Student: This site on bacterial gluconokinase mixes exposed leucines and an isoleucine with arginines, lysine and glutamates. How does a 68-residue minibinder cover the greasy parts while accommodating the charges?

Target: MIVLVMGVSGAGKTTVGTRTARLLRCPFVDADDLHSAANREKMRSGHPLTDEDRSSWLASVHQAMLERSRGHADLVVACSALKKSYRDQLIAGLRDVLVVYLKLDPELARRRVANRPGHFFPDELVPTQFEILEEPGDAFVLDAGMTPERLSLAIGKEVEIRRLRALRHT

Starting binder: GEDAIELEEKLFFLIRQIRKFGSPEFFSIFEEVLDFFEDADDDDEDNEESLKKLIKMMEKMLKELKKQ

Predicted starting complex, target first:
């Protein structure tokens, strides 16, 4: 099963994703690690990515997910995936995907991003993320205000519920 | 509580171990595991007691499966 952990910056995608992957005993991929050096510099300096910049990055993330899905292997991916079109590109051709939306209050998001030293994403761009966010209609929605421990356990329970239900239908 | 988190992590470990033996053995506890996940509320006391009972049952089942 591929688990896509999405949400705005400050939602805890990396921390929750890492804990979930440990719980499931599978690899973890942070989509931010697949950005080119040019994309990272552009974001660090406060400039938005172009459609071309983002398209190549999303293709790299999708290829990683597709390779694991073809091998019937588990993977946890952290990616903001704020627009439906981005999510559709990421999950295209995958058989077994759980989309997890870490829903975060805008005020809490701003506080969390402002308090993260050494992070390359400026807190001035947080309001822009909420402007472009298209909340998913069919995701597993969790309150990002919960602890990472509780969030990762909730995701693990949902994974196992889906696996158990799939067994019932075979 | 803190103990409830550790018990839930142990539950995930036991689910993975029992699943390795194949579908027939896992089906014998399937309904109880699913009921626990679907019926759990945020009241830690009731969940912890039910979780401890489920863990003991799964440990016994895993021990029996390993004898085969």
């Amino acid at each position: 099963m591929i688990v896509l952990v999405m949400g705005v910056s400050g939602a805890g995608k990396t921390t929750v994703g890492t804990r979930t992957a440990r719980l499931l005993r599978c690899p973890f991929v942070d989509a931010d690690d697949l950005h080119s050096a040019a994309n990272r510099e552009k974001m660090r300096s406060g400039h938005p990515l172009t459609d071309e910049d983002r398209s190549s990055w999303l293709a790299s993330v999708h290829q990683a997910m597709l390779e694991r899905s073809r091998g019937h292997a588990d993977l946890v991916v952290a990616c903001s995936a704020l627009k439906k079109s981005y999510r559709d590109q990421l999950i295209a051709g995958l058989r077994d995907v759980l989309v997890v939306y870490l829903k975060l209050d805008p005020e809490l998001a701003r506080r969390r991003v402002a308090n993260r030293p050494g992070h390359f994403f400026p807190d001035e761009l947080v309001p822009t993320q909420f402007e472009i966010l298209e909340e998913p209609g069919d995701a597993f929605v969790l309150d990002a205000g919960m602890t990472p421990e509780r969030l990762s356990l909730a995701i693990g329970k949902e994974v196992e519920i889906r696996r158990l239900r799939a067994l019932r239908h075979t | 509580g803190e103990d409830a988190i550790e018990l839930e992590e142990k539950l995930f470990f036991l689910i993975r171990q029992i699943r390795k033996f194949g579908s027939p053995e896992f089906f014998s506890i399937f309904e109880e595991v699913l009921d626990f996940f679907e019926d759990a509320d945020d009241d830690d006391e009731d969940n912890e007691e039910s979780l401890k009972k489920l863990i003991k049952m799964m440990e016994k089942m895993l021990k029996e499966l390993k004898k085969q």

Tutor: Mainly with its first two helices, which lie against a largely helical patch. All structures and outcomes here are computed, and none is measured in an assay.

Student: What does the binder mutation Ile15Thr do?

Tutor: It is expected to help, and gives us the working design. On helix 1, Ile15 only grazes the target's Glu160, whereas Thr15 rests against its Leu164. The smaller side chain may let the helix settle differently.

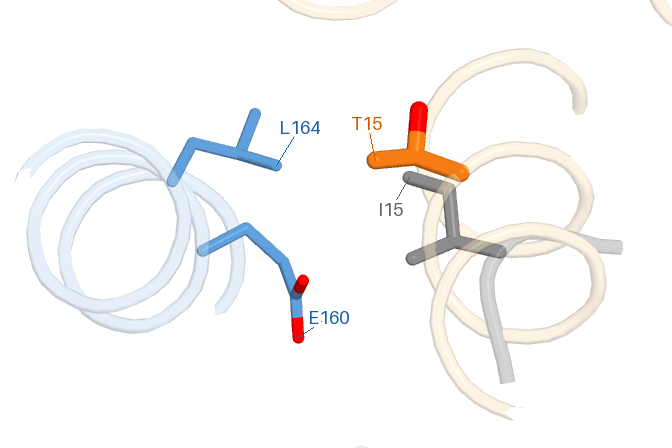
Ile15Thr near target Glu160 and Leu164, with the old side chain gray, the new one orange and target residues blue. These views use one predicted model apiece and draw its polar contacts as dashes; the text goes by what most predictions agree on, which may be fewer bonds.

Student: And Phe12Met, Arg19Lys, Leu34Val and Phe37Trp?

Tutor: They are predicted to be very harmful, leaving no reliable binding pose, so we drop them. All alter interface residues: Phe12 covers target Leu23 and Leu24, Arg19 pairs with target Glu160, and Leu34 and Phe37 meet target Ile161. Similar chemistry may not preserve the fit, though no single mutation can be blamed.

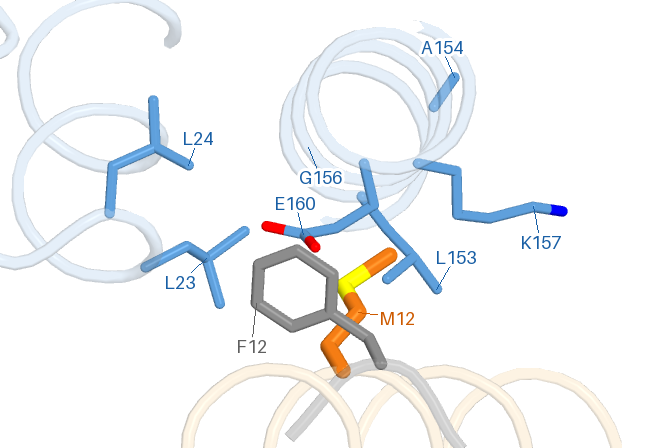
Phe12Met laid onto the earlier pose, near target Leu23, Leu24, Gly156 and Glu160.

Student: What about Phe12Ile with Glu38Arg?

Tutor: The modelled interaction is essentially unchanged, and the working design stays. Ile12 keeps target Leu23 and Gly156, trading Leu24 and Glu160 for Leu153 and Lys157. On helix 2, Arg38 swaps a salt bridge with target Arg165 for one with Glu158, but puts like charges together. Gains and losses may cancel.

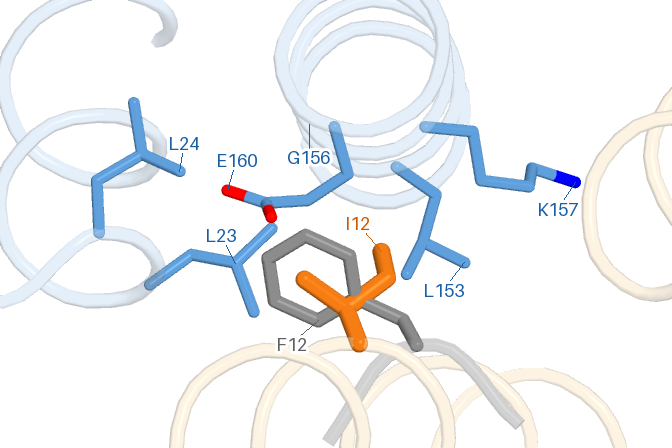
Phe12Ile among target Leu23, Leu153, Gly156 and Lys157.

Student: Phe12Glu and Phe37Asp?

Tutor: These are expected to hurt badly and are discarded, with no dependable pose emerging. Phe37 normally lies against target Lys157 and Ile161. Although lysine is nearby, acids at both positions probably sacrifice nonpolar packing and are costly to shield from water.

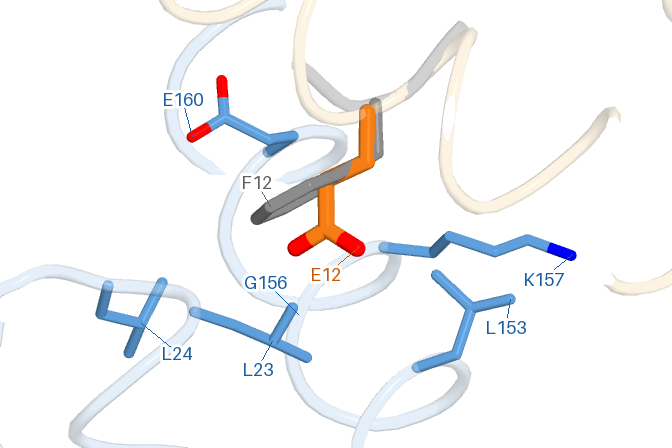
Phe12Glu laid onto the earlier pose, near target Leu23, Leu24 and Lys157.

Student: What happens with Gly1Glu?

Tutor: The modelled interaction gets weaker, so glycine stays. Either residue at this terminus only brushes target Arg150, and the glutamate forms no salt bridge. The contacts don't explain the loss.

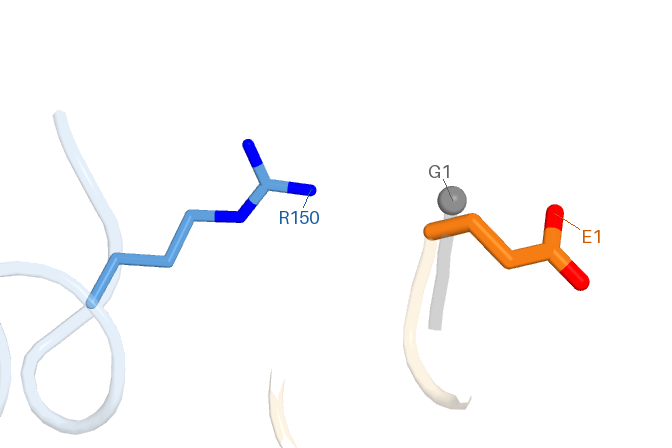
Gly1Glu beside target Arg150.

Student: Take Gly1Trp, Arg16Val, Phe30Trp and Glu38Gln.

Tutor: That set is predicted to be very harmful and is left behind; the model cannot place it convincingly. Arg16 had hydrogen-bonded to the backbone of target Leu24 and paired with Glu160, while Glu38 paired with target Arg165. Losing those links may matter, as may extra bulk where Phe30 meets target Leu164 and Leu167.

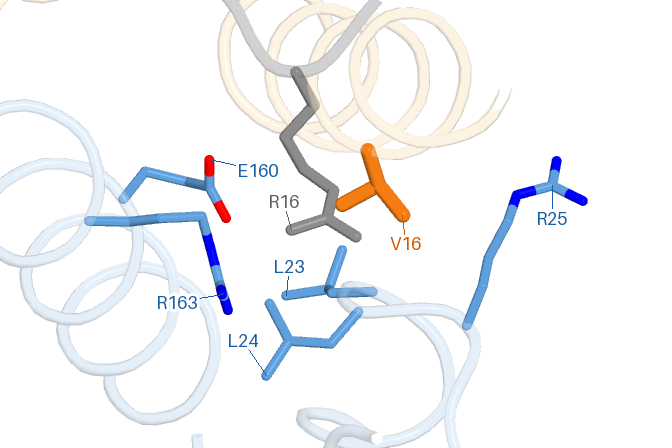
Arg16Val near target Leu24, Arg25 and Glu160.

Student: Asp3Glu, Glu8Met, Arg16Ser and Phe30Arg?

Tutor: Together they are expected to hurt, and none is kept. The pose shifts. Met8 touches target Leu153 but lacks the glutamate's salt bridge to Lys157, Ser16 loses steady contact, and position 3 has none either way. Arg30 retains the leucine contacts and hydrogen-bonds to the backbone of target Leu167, apparently without compensating.

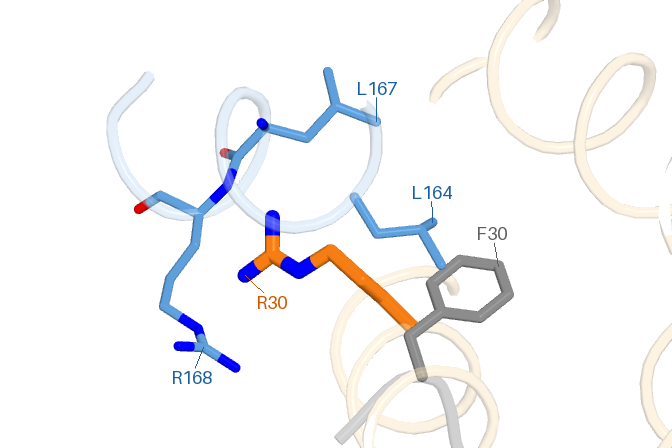
Phe30Arg beside target Leu164, Leu167 and Arg168.

Student: How does Arg19Tyr fare?

Tutor: It is predicted to be harmful, so arginine remains. Tyrosine still lies against target Arg163 and Leu167, but the salt bridge to Glu160 disappears, as does binder Thr15's contact with target Leu164. That bridge seems worth the nearby positive charge of Arg163.

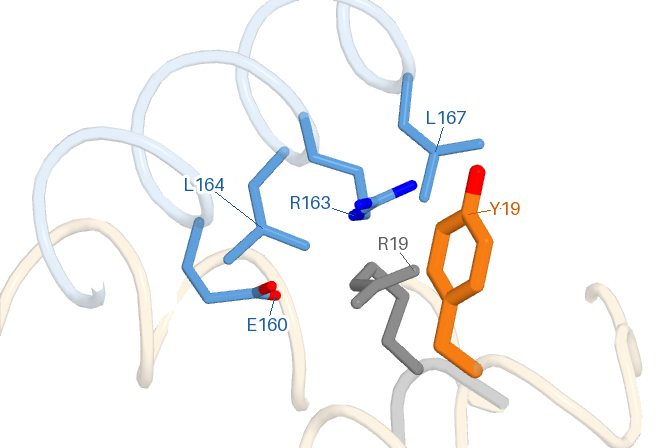
Arg19Tyr among target Glu160, Arg163 and Leu167.

Student: And Ala40Tyr?

Tutor: The modelled interaction gets stronger, and Tyr40 joins the working design. Neither residue at this loop position touches the target steadily, so the contacts offer no explanation.

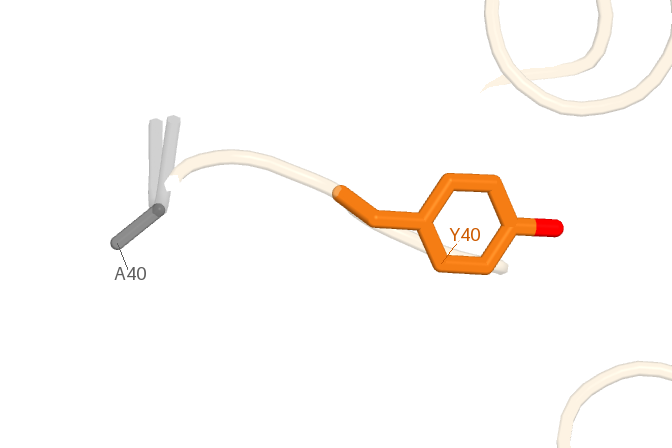
Ala40Tyr, with the old binder laid onto the new pose and no target residue close enough to draw.

Student: What about Glu8Met alone?

Tutor: It is expected to hurt greatly, and we keep glutamate. Here Glu8, on helix 1, forms salt bridges with target Arg150 and Lys157 and leans on Leu153. Methionine preserves only the leucine contact, so lost charge pairing is the likely cost in this design.

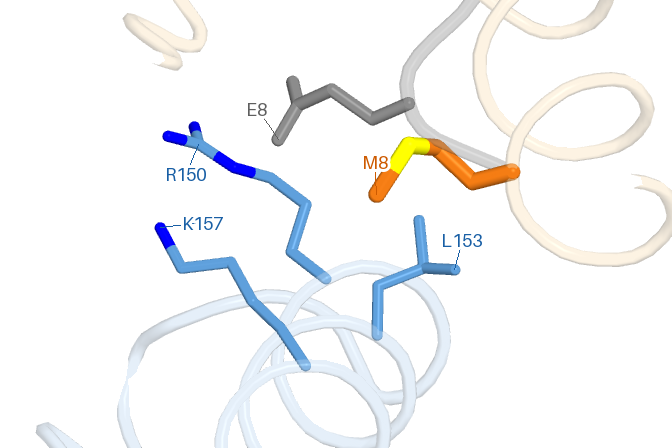
Glu8Met near target Arg150, Leu153 and Lys157.

Student: Phe12Gln, Thr15Lys, Phe37Asp and Asp42Glu?

Tutor: They are predicted to be severely harmful, yield no trustworthy pose and are dropped. Asp42 has no steady contact to lose. The others put polar or charged groups where the binder covers target Leu23, Leu164 and Ile161, plausibly spoiling the nonpolar core.

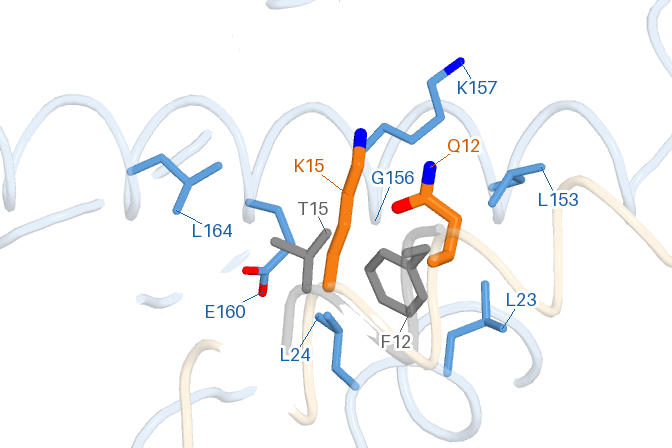
Phe12Gln and Thr15Lys laid onto the earlier pose, near target Leu23, Leu24 and Leu164.

Student: Arg16Ser with Phe37Gly?

Tutor: The modelled interaction gets much weaker, with no credible pose, so the working design stands. Serine is probably too short to replace Arg16's packing on target Leu24 and its salt bridges to Asp74 and Glu160. Glycine removes the ring covering target Ile161 and may loosen helix 2.

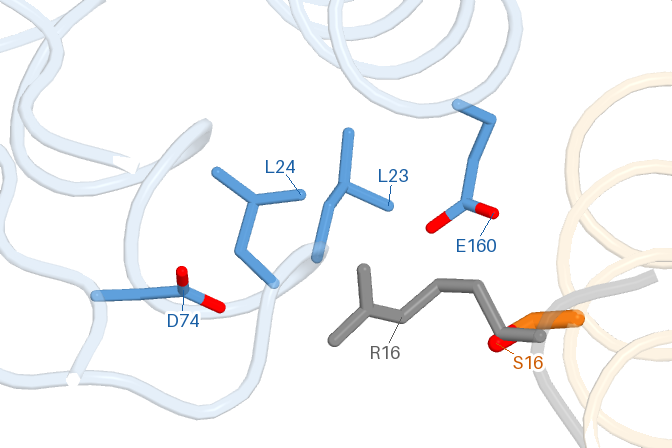
Arg16Ser near target Leu24, Asp74 and Glu160.

Student: Phe13Gln, Phe30Ile, Asp42Glu and Asn47Ile?

Tutor: This combination is expected to help and becomes the working design. Where Phe13 leans on target Leu23, Gln13 hydrogen-bonds to its backbone. Ile30 keeps target Leu164 but releases Leu167, and positions 42 and 47 make no steady contact. The hydrogen bond may contribute, but nothing isolates it.

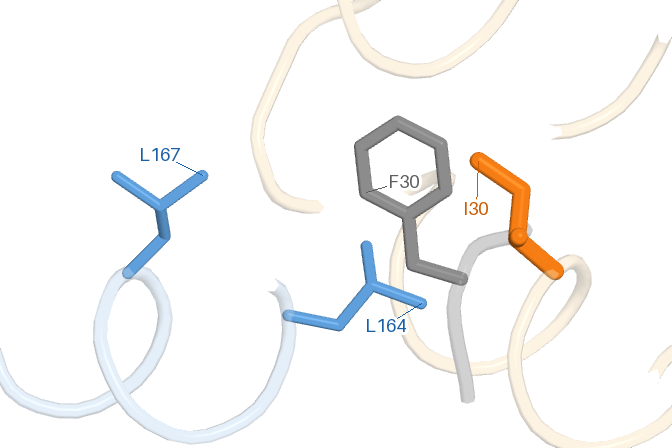
Phe30Ile beside target Leu164 and Leu167.

Student: Phe12Ile with Arg16Ile?

Tutor: The pair is predicted to be helpful, and both carry forward. Ile12 holds target Leu23, Gly156 and Lys157, though not Leu153. Ile16 gives up arginine's hydrogen bonds and salt bridge but still packs against target Leu24 and Glu160. Removing a positive charge near target Arg25 and Arg163 may repay that loss. Binder Glu8 also loses its bridge to target Arg150.

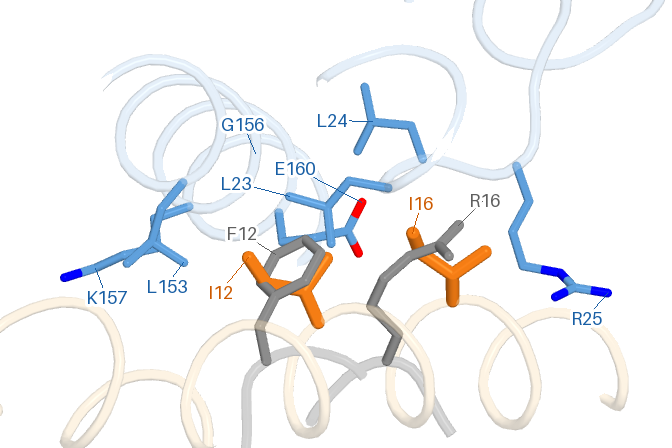
Phe12Ile and Arg16Ile near target Leu23, Leu24, Arg25 and Glu160.

Student: Leu7Glu, Glu8Met, Asp35Ser and Ser50Lys?

Tutor: The modelled interaction gets stronger, and we keep them all. Met8 lies against target Leu153 and Lys157, forfeiting the salt bridge to that lysine, which binder Tyr40 now touches. The other mutated positions make no steady contact. With the Arg150 bridge already gone, Glu8 may be cheaper to replace than before, or the accompanying mutations may compensate.

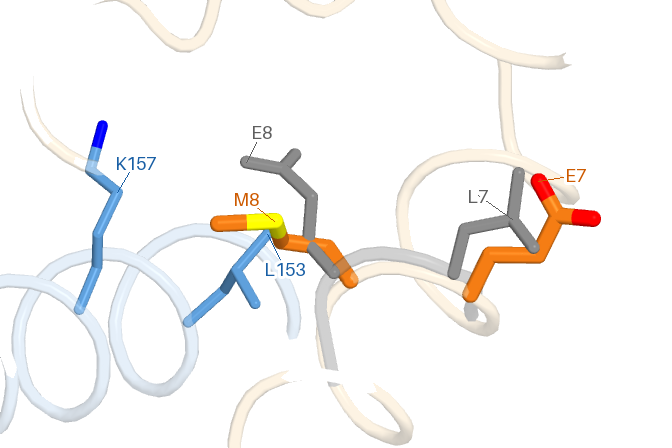
Glu8Met and Leu7Glu, with target Leu153 and Lys157.

Student: Gln13Asp, Thr15Lys, Phe26Val and Glu38Asp?

Tutor: They are expected to hurt substantially and are set aside, as no convincing pose remains. Charges arrive where Gln13 meets target Leu23 and Thr15 meets Leu164. Valine offers that same leucine less surface than Phe26, and aspartate may fall short of target Arg165. Any of these could contribute.

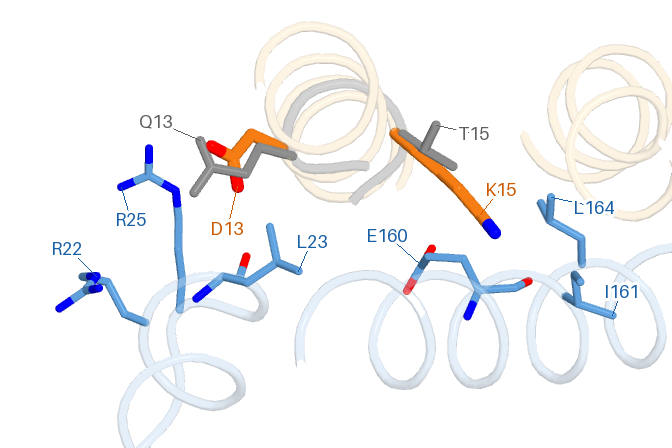
Thr15Lys and Gln13Asp laid onto the earlier pose, near target Leu23, Arg25 and Leu164.

Student: Which design comes out best overall?

Tutor: The one completed by Leu7Glu, Glu8Met, Asp35Ser and Ser50Lys. Its modelled interaction is far stronger than the starting binder's, and its interface is confidently predicted.

Final binder: GEDAIEEMEKLIQLTIQIRKFGSPEFFSIIEEVLSFFEDYDEDDEDIEEKLKKLIKMMEKMLKELKKQ

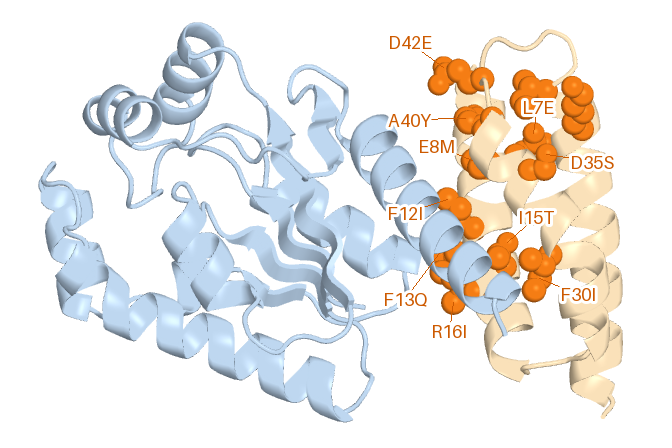
The final complex, with the target pale blue, the binder pale orange and side chains that differ from the start as orange spheres.

Student: So what does this target want from a binder?

Tutor: The predictions favor a mostly nonpolar center. On the binder's helix 1, Ile12 and Ile16 cover target Leu23 and Leu24, with neutral Gln13 alongside and small Thr15 against target Leu164. On helix 2, Phe26, Leu34 and Phe37 cover target Leu164 and Ile161.

Around that center, they favor complementary charges: binder Arg19 with target Glu160, Glu38 with target Arg165, and, in the final model, Glu31 and Glu42 with target Arg168 and Arg150. Position 8 depends on context, with glutamate preferred while it bridges both target Arg150 and Lys157.

They argue against tyrosine at 19 and glutamate at 1. More tentatively, since these mutations come in groups, they disfavor charges at 12, 15 or 37, serine at 16, and stripping away the ring at 37.